# Exploring a nanobody against a Lentzea DUF5988 family protein

The target, a DUF5988 family protein from Lentzea: MTHHRVVLHGGPELSGTTRVCEVEDLSHSVKMIHGNGREHFTYSGATADVDGEELPRFDWVGRTKFAE

The starting nanobody, numbered sequentially along its chain: DVQLVESGGGLVQAGGSLRLSCAASGFTISKYLMYWGRQAPGKGREWVSGIDSIVGNTAYASSVKGRFTISRDNAKNTLYLQMNNLKPEDTALYYCVKDLLESQSSSTSLGEYDYWGQGTQVTVSS

Predicted complex (target, then binder):
């Protein structure tokens, strides 16, 4: 009961990277490593169909690069 | 108190290997995106490799891909960098780095501040 299975939608190409993950709280933003930076996602308030399952949809809101 | 203590650096011949460790305290590494950075003499900081806490994805700078492997041991609260086939251009002070905010955070700010360790020196002779 402490995790939600969600889907991350939008942003740059993430081929070969899973877009389904588990989050503890839908009101929290999520960040994922991608190349030399992080992709940020926030809950849309909507769902998306993933292989016949309706999952809460998180939408891309931006990218931050690692310090260099 | 947040602490990152790097170790495992040293002098090694080109083609050799080293394994860097970063012992973390004051936080749980499994909740944060963690990475390694480095700084060669007279140069700016360079991102090397990172590992996320959402799905465990890893990423590498093109200059080290295929030679370096990032990993972590959550039970020991420790981050690692296995460095193989070392080259003289890998000579640098290597830093363990923690993102300021957890990978899942109530903050929606896109501003990021990193916490850097003190570093461990790697010197690769030709």

All structures and binding changes here are computational predictions, not measurements.

## Mutant 1

Q: In the binder's CDR3, Glu102 grazes target Lys31 and Thr108 has no steady contact. What do Glu102Pro and Thr108Leu do?

A: They are predicted to improve binding, and this mutant becomes the baseline. Pro102 still only grazes Lys31, while Leu108 packs against target His40 and Val61. The added nonpolar contact may help, as may a loop stiffened by proline.

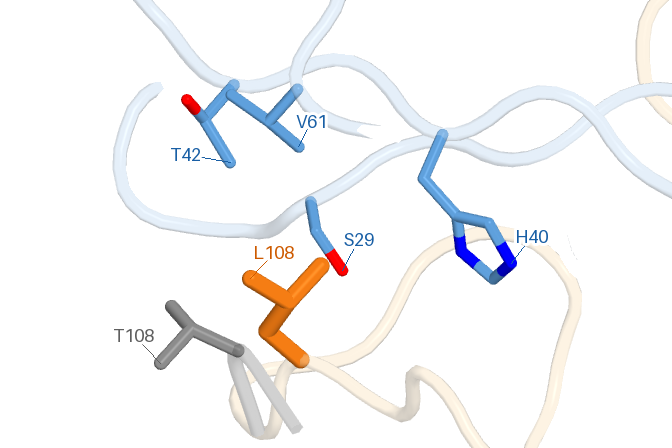
Thr108Leu, with the old side chain gray, the new one orange, and target Ser29, His40, Thr42 and Val61 blue. These views use one predicted model apiece and draw its polar contacts as dashes; the text counts only contacts that most of the models share.

## Mutant 2

Q: Binder Ser103 hydrogen-bonds through its backbone to target Lys31, as Ser105 and Ser107 do to target Ser29. How do Ser103Tyr, Ser105Arg and Ser107Pro fare?

A: The trio is predicted to be strongly deleterious. The binder shifts and loses those bonds, although Pro107 meets target His40 and Val61. Backbone pairing along this stretch probably holds CDR3 in register.

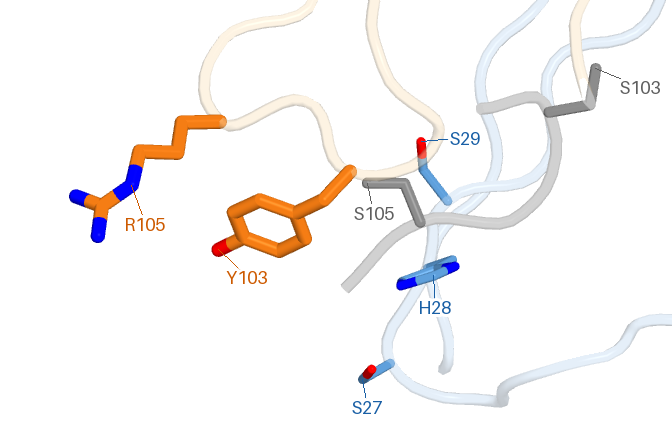
Ser103Tyr and Ser105Arg near target Ser27, His28 and Ser29, with the old binder overlaid on the new pose.

## Mutant 3

Q: Binder Ser107 bonds to target Ser29, and Leu108 rests on target His40 and Val61. What follows from Ser107Asp and Leu108Thr?

A: The pair is predicted to be neutral and is not kept. Both new residues only skim the target. Binder Glu112 replaces Leu110 against target Thr64, but the contacts do not clearly explain why the losses cost so little.

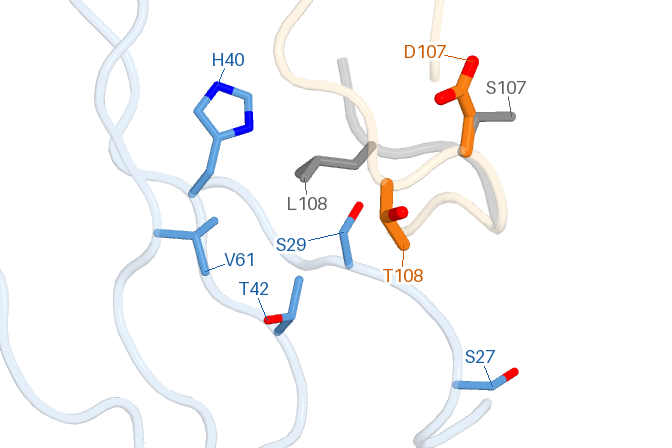
Leu108Thr and Ser107Asp beside target Ser27, Ser29, His40 and Val61.

## Mutant 4

Q: Binder Asp52 touches target Met32 and Ile33 and bonds to the latter's backbone, while Asp99 forms salt bridges with target Lys31 and Arg38. What about Asp52Trp with Asp99Ala?

A: They are predicted to impair binding severely, and no reliable pose emerges. Tryptophan may crowd the CDR2 contact, and alanine cannot pair with the two positive charges.

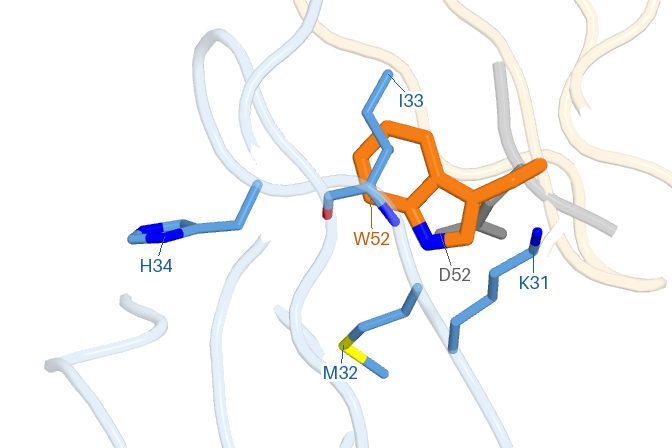
Asp52Trp overlaid on the baseline pose, near target Lys31 through His34.

## Mutant 5

Q: Binder Leu33 lies against target Ile33, Arg38 and Phe66, Ser107 bonds to target Ser29, and Asp114 brushes Arg38. What happens with Leu33Ala, Ser107Arg and Asp114Ile?

A: This set is predicted to be deleterious. Ala33 reaches only Ile33, and Arg107 loses the bond. These losses plausibly outweigh the new contact between Ile114 and Phe66.

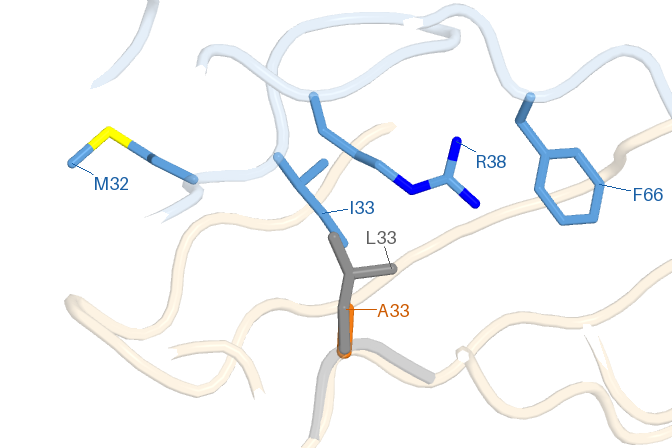
Leu33Ala among target Met32, Ile33, Arg38 and Phe66.

## Mutant 6

Q: Binder Gly50 just reaches target Ile33, and Ser106 leans on target His28. What is the effect of Gly50Tyr and Ser106Leu?

A: They are predicted to be highly deleterious, leaving the binder's placement uncertain. There may be no room for a ring at position 50, though the leucine could also be responsible.

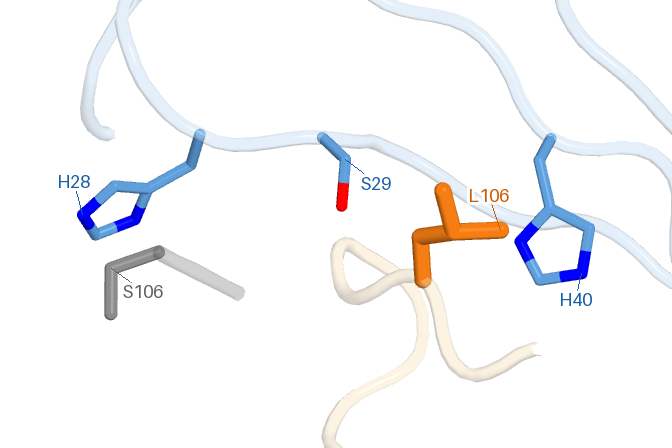
Ser106Leu overlaid on the baseline pose, near target His28, Ser29 and His40.

## Mutant 7

Q: Binder Leu100 has no steady partner, Pro102 grazes target Lys31, and Leu108 covers target His40 and Val61. How do Leu100Arg, Pro102Ser and Leu108Thr compare?

A: Together they are predicted to impair binding. Arg100 finds no partner, Ser102 stays marginal, and Thr108 gives up the leucine's packing. Less nonpolar contact and a looser loop are possible causes.

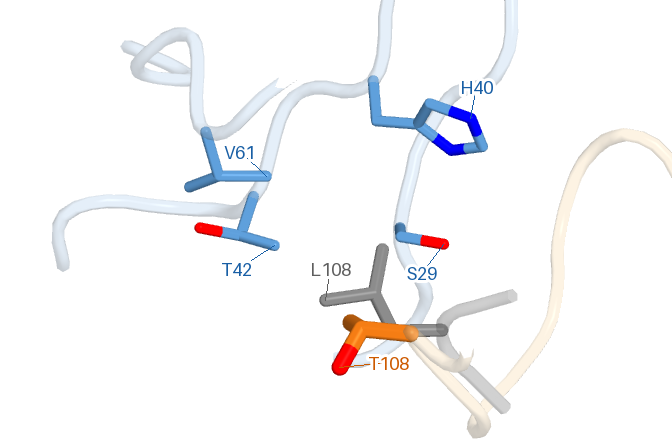
Leu108Thr beside target Ser29, His40, Thr42 and Val61.

## Mutant 8

Q: Binder Tyr35 touches target Phe66, while Ser103 and Ser105 pair with the target backbone at Lys31 and Ser29. What do Tyr35Arg, Ser103Pro and Ser105Thr bring?

A: The combination is predicted to be deleterious. The backbone pairing and Phe66 contact survive, though Thr105 loses a second bond to Ser29. Arg35 sits close to target Arg38, suggesting charge repulsion.

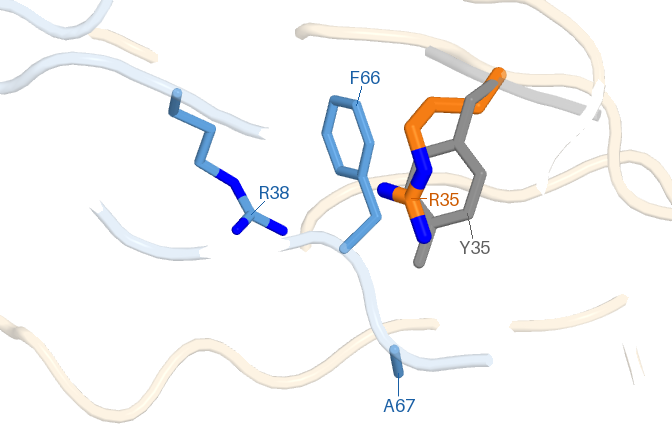
Tyr35Arg near target Arg38, Phe66 and Ala67.

## Mutant 9

Q: Binder Leu33 contacts target Ile33, Arg38 and Phe66; Val55, target Thr18 and Met32; and Leu110, target His40 and Thr64. What comes of Leu33Met, Val55Leu and Leu110Asn?

A: They are predicted to impair binding. Met33 adds target Lys31 and Met32, and Leu55 adds target Cys21, but Asn110 loses His40. Nonpolar cover over His40 may matter more than those gains.

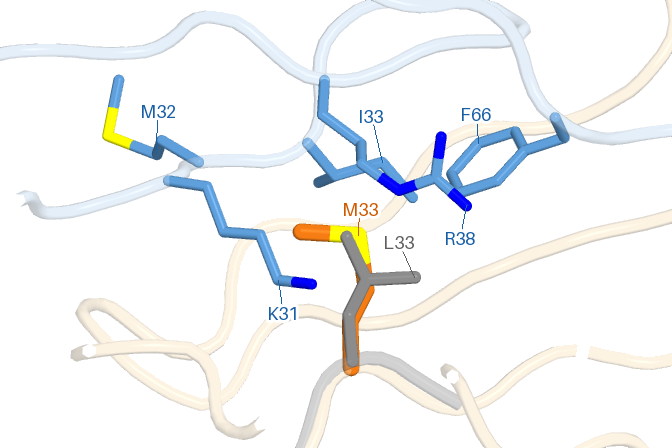
Leu33Met among target Lys31, Met32, Ile33, Arg38 and Phe66.

## Mutant 10

Q: Binder Asp52, Ser103 and Ser105 bond to the target backbone at Ile33, Lys31 and Ser29, respectively. How do Asp52Arg, Ser103Leu and Ser105Lys turn out?

A: This mutant is predicted to be strongly deleterious and has no dependable pose. Longer side chains may prevent the close approach those bonds require.

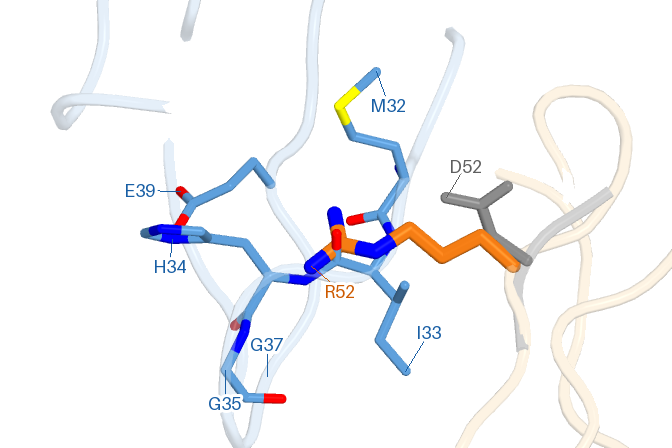
Asp52Arg overlaid on the baseline pose, near target Met32, Ile33, His34 and Gly35.

## Mutant 11

Q: Binder Tyr35 rests on target Phe66, while Gly111 and Asp114 skim target Thr64 and Arg38, respectively. What about Tyr35Phe, Gly111Ala and Asp114Arg?

A: These substitutions are predicted to impair binding. Phe35 retains Phe66, Ala111 brushes Arg38, and Arg114 has no stable contact. Such small changes explain little, though reversing a charge near Arg38 may be unfavorable.

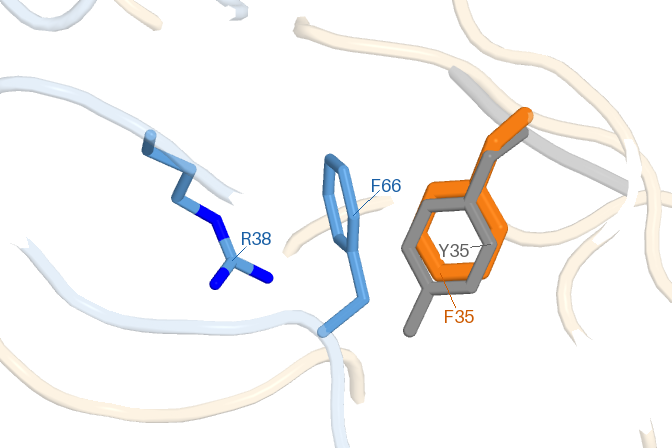
Tyr35Phe beside target Arg38 and Phe66.

## Mutant 12

Q: Binder Gly50 grazes target Ile33, Asp99 bridges target Lys31 and Arg38, and Leu110 contacts target His40 and Thr64. What follows from Gly50Arg, Asp99Gly and Leu110Ile?

A: They are predicted to impair binding greatly, and the binder cannot be placed with confidence. Bulk at position 50 and loss of Asp99 are again suspects, but neither is tested alone.

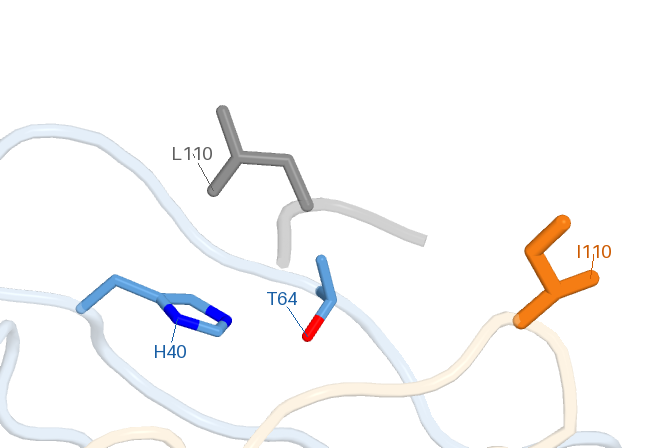
Leu110Ile overlaid on the baseline pose, near target His40 and Thr64.

## Mutant 13

Q: Binder Leu33 sits among target Ile33, Arg38 and Phe66, and Leu108 against target His40 and Val61. What do Leu33Phe and Leu108Thr do?

A: The pair is predicted to be highly deleterious, with no trustworthy pose. Because Thr108 is tolerated in mutant 3, a poorly fitting ring at position 33 is the likelier cause.

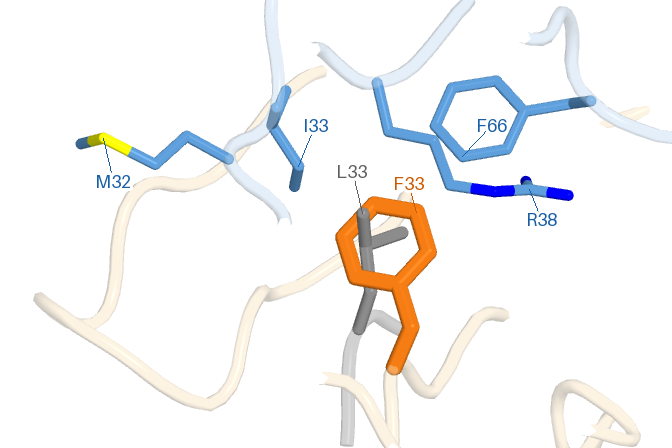
Leu33Phe with target Met32, Ile33, Arg38 and Phe66.

## Mutant 14

Q: Binder Gln104 touches target Val23 and bonds to the target backbone at Glu22 and Glu24. Ser107 bonds to target Ser29, and Glu112 skims target Arg38, Phe66 and Ala67. How do Gln104Glu, Ser107Asp and Glu112Ala fare?

A: They are predicted to be beneficial, and all three enter the baseline. Glu104 keeps Val23 and hydrogen-bonds to target His28 and the backbone of Glu24 and Asp25. Asp107 preserves the Ser29 bond, and Ala112 meets target Thr64. The richer bonding may outweigh repulsion from Glu24, although credit cannot be assigned to one substitution.

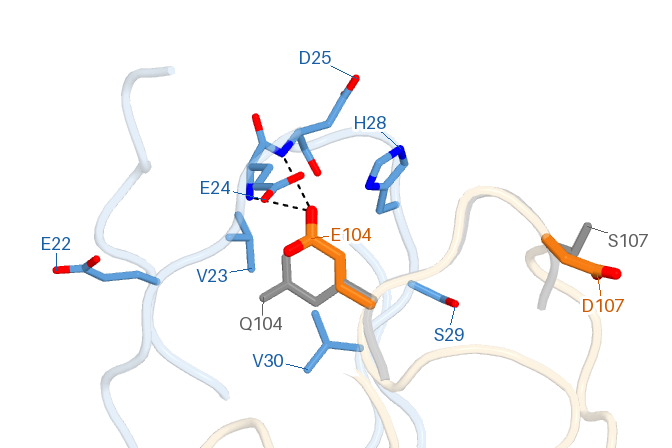
Gln104Glu and Ser107Asp near target Val23, Glu24, Asp25, His28 and Ser29.

## Mutant 15

Q: Binder Glu104 now engages target Val23, Glu24, Asp25 and His28, while Ser106 brushes His28. What happens with Glu104Lys and Ser106Gln?

A: They are predicted to impair binding sharply, leaving no reliable pose. Lysine might seem suited to acidic neighbors, but its side chain cannot accept hydrogen bonds, which may be what this site requires.

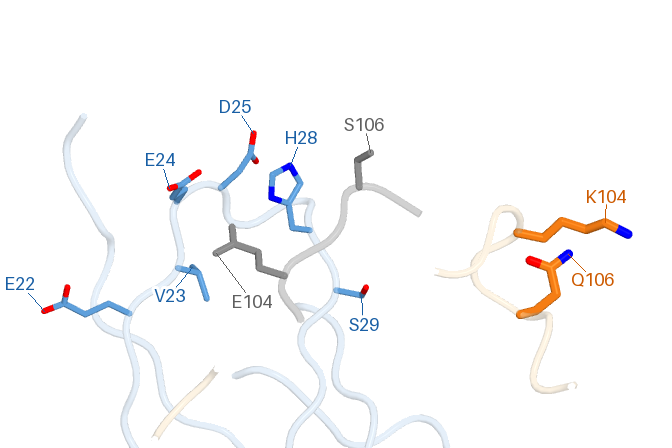
Glu104Lys and Ser106Gln overlaid on the baseline pose, near target Glu24, Asp25 and His28.

## Mutant 16

Q: Binder Tyr35 contacts target Phe66, Asn57 skims target Arg19, Met32 and Ile33, and Asp114 grazes target Arg38. What comes of Tyr35Trp, Asn57Gly and Asp114Leu?

A: This mutant is predicted to improve binding and becomes the baseline. Trp35 spans target Ile33, Gly37, Arg38 and Phe66, Leu114 meets target Phe66 and Ala67, and Gly57 stays peripheral. Binder Val97 and Trp116 also close around Phe66 as Leu33 leaves it. Fuller burial of that ring probably contributes.

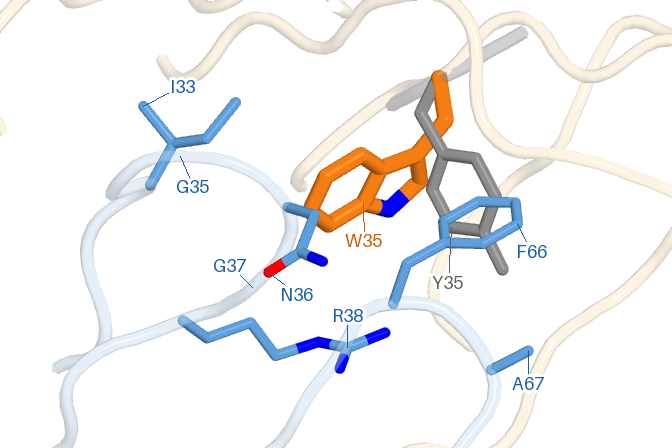
Tyr35Trp among target Ile33, Gly37, Arg38 and Phe66.

## Mutant 17

Q: Binder Val97 lies against target Phe66, and Gly111 lightly touches target Arg38, His40 and Thr64. What is the effect of Val97Asn and Gly111Tyr?

A: Together they are predicted to be strongly deleterious. Neither new residue holds a contact, and binder Trp35 loses target Ile33 and Gly37. Asparagine may be too polar beside Phe66, and tyrosine may distort the loop.

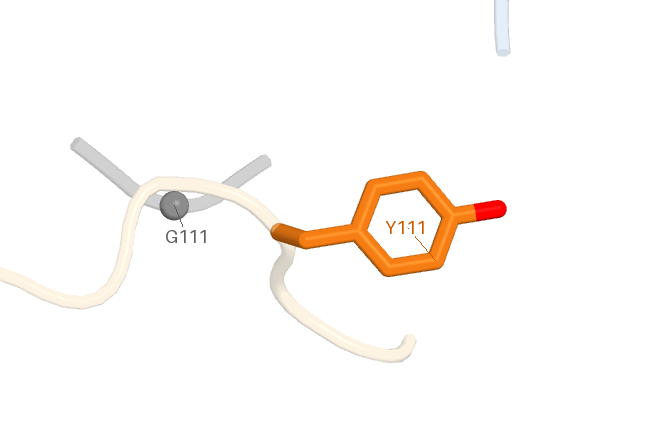
Gly111Tyr, with no target residue close enough to draw.

## Mutant 18

Q: Binder Val55 contacts target Arg19 and Met32, Asp107 bonds to target Ser29, and Leu110 rests on target His40. What do Val55Leu, Asp107Val and Leu110Phe bring?

A: They are predicted to impair binding severely, and the pose is unresolved. Leu55 still permits a pose in mutant 9, so crowding by Phe110 or a loop altered by Val107 seems more likely.

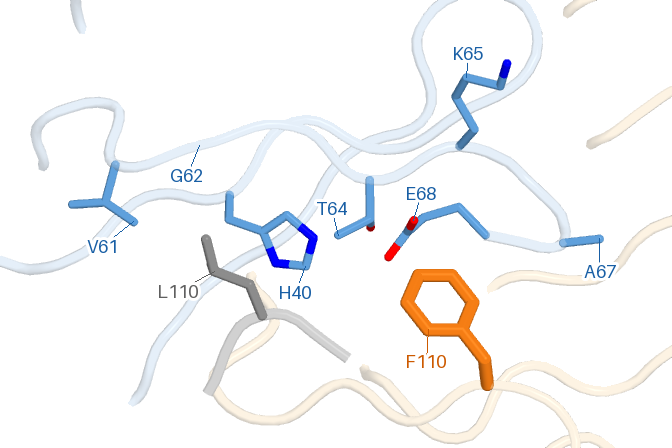
Leu110Phe overlaid on the baseline pose, near target His40, Val61 and Thr64.

## What this target wants from a binder

The best design is mutant 16: DVQLVESGGGLVQAGGSLRLSCAASGFTISKYLMWWGRQAPGKGREWVSGIDSIVGGTAYASSVKGRFTISRDNAKNTLYLQMNNLKPEDTALYYCVKDLLPSESSDLSLGAYLYWGQGTQVTVSS

It carries Tyr35Trp, Asn57Gly, Glu102Pro, Gln104Glu, Ser107Asp, Thr108Leu, Glu112Ala and Asp114Leu. Together these are predicted to improve binding greatly over the start, with a confidently modelled interface.

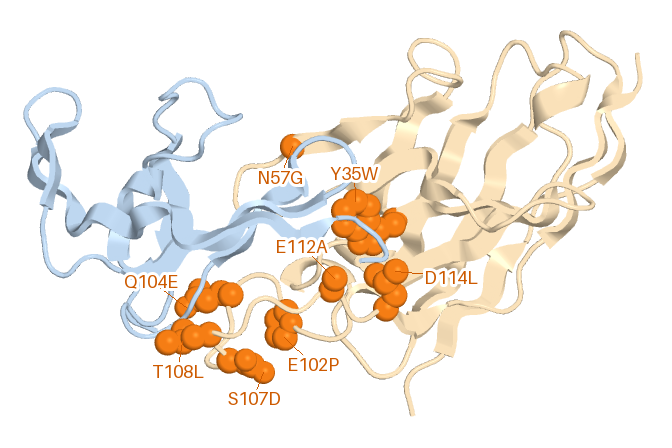
The final complex, with the target pale blue, the binder pale orange and substituted side chains as orange spheres.

The predictions favor a hydrophobic enclosure for target Phe66, built from binder Trp35, Trp47, Val97, Leu114 and Trp116. They also favor leucines at binder position 33, against target Lys31, Ile33 and Arg38, and at 110, against target His40. Binder Leu108 ends up beside target His28 and Ser29.

The favored polar anchors are acidic: binder Asp52 for the target Ile33 backbone, Asp99 for target Lys31 and Arg38, and Glu104 for target His28 and the nearby backbone. Small serines at binder positions 103 and 105 suit backbone pairing with target Lys31 and Ser29.

The predictions disfavor bulk at binder positions 50, 52 and 111, a ring at 33, polar replacements at 97 and 110, and positive charge at 35, 104 and 114. Because every mutant combines substitutions, each of these preferences remains an inference.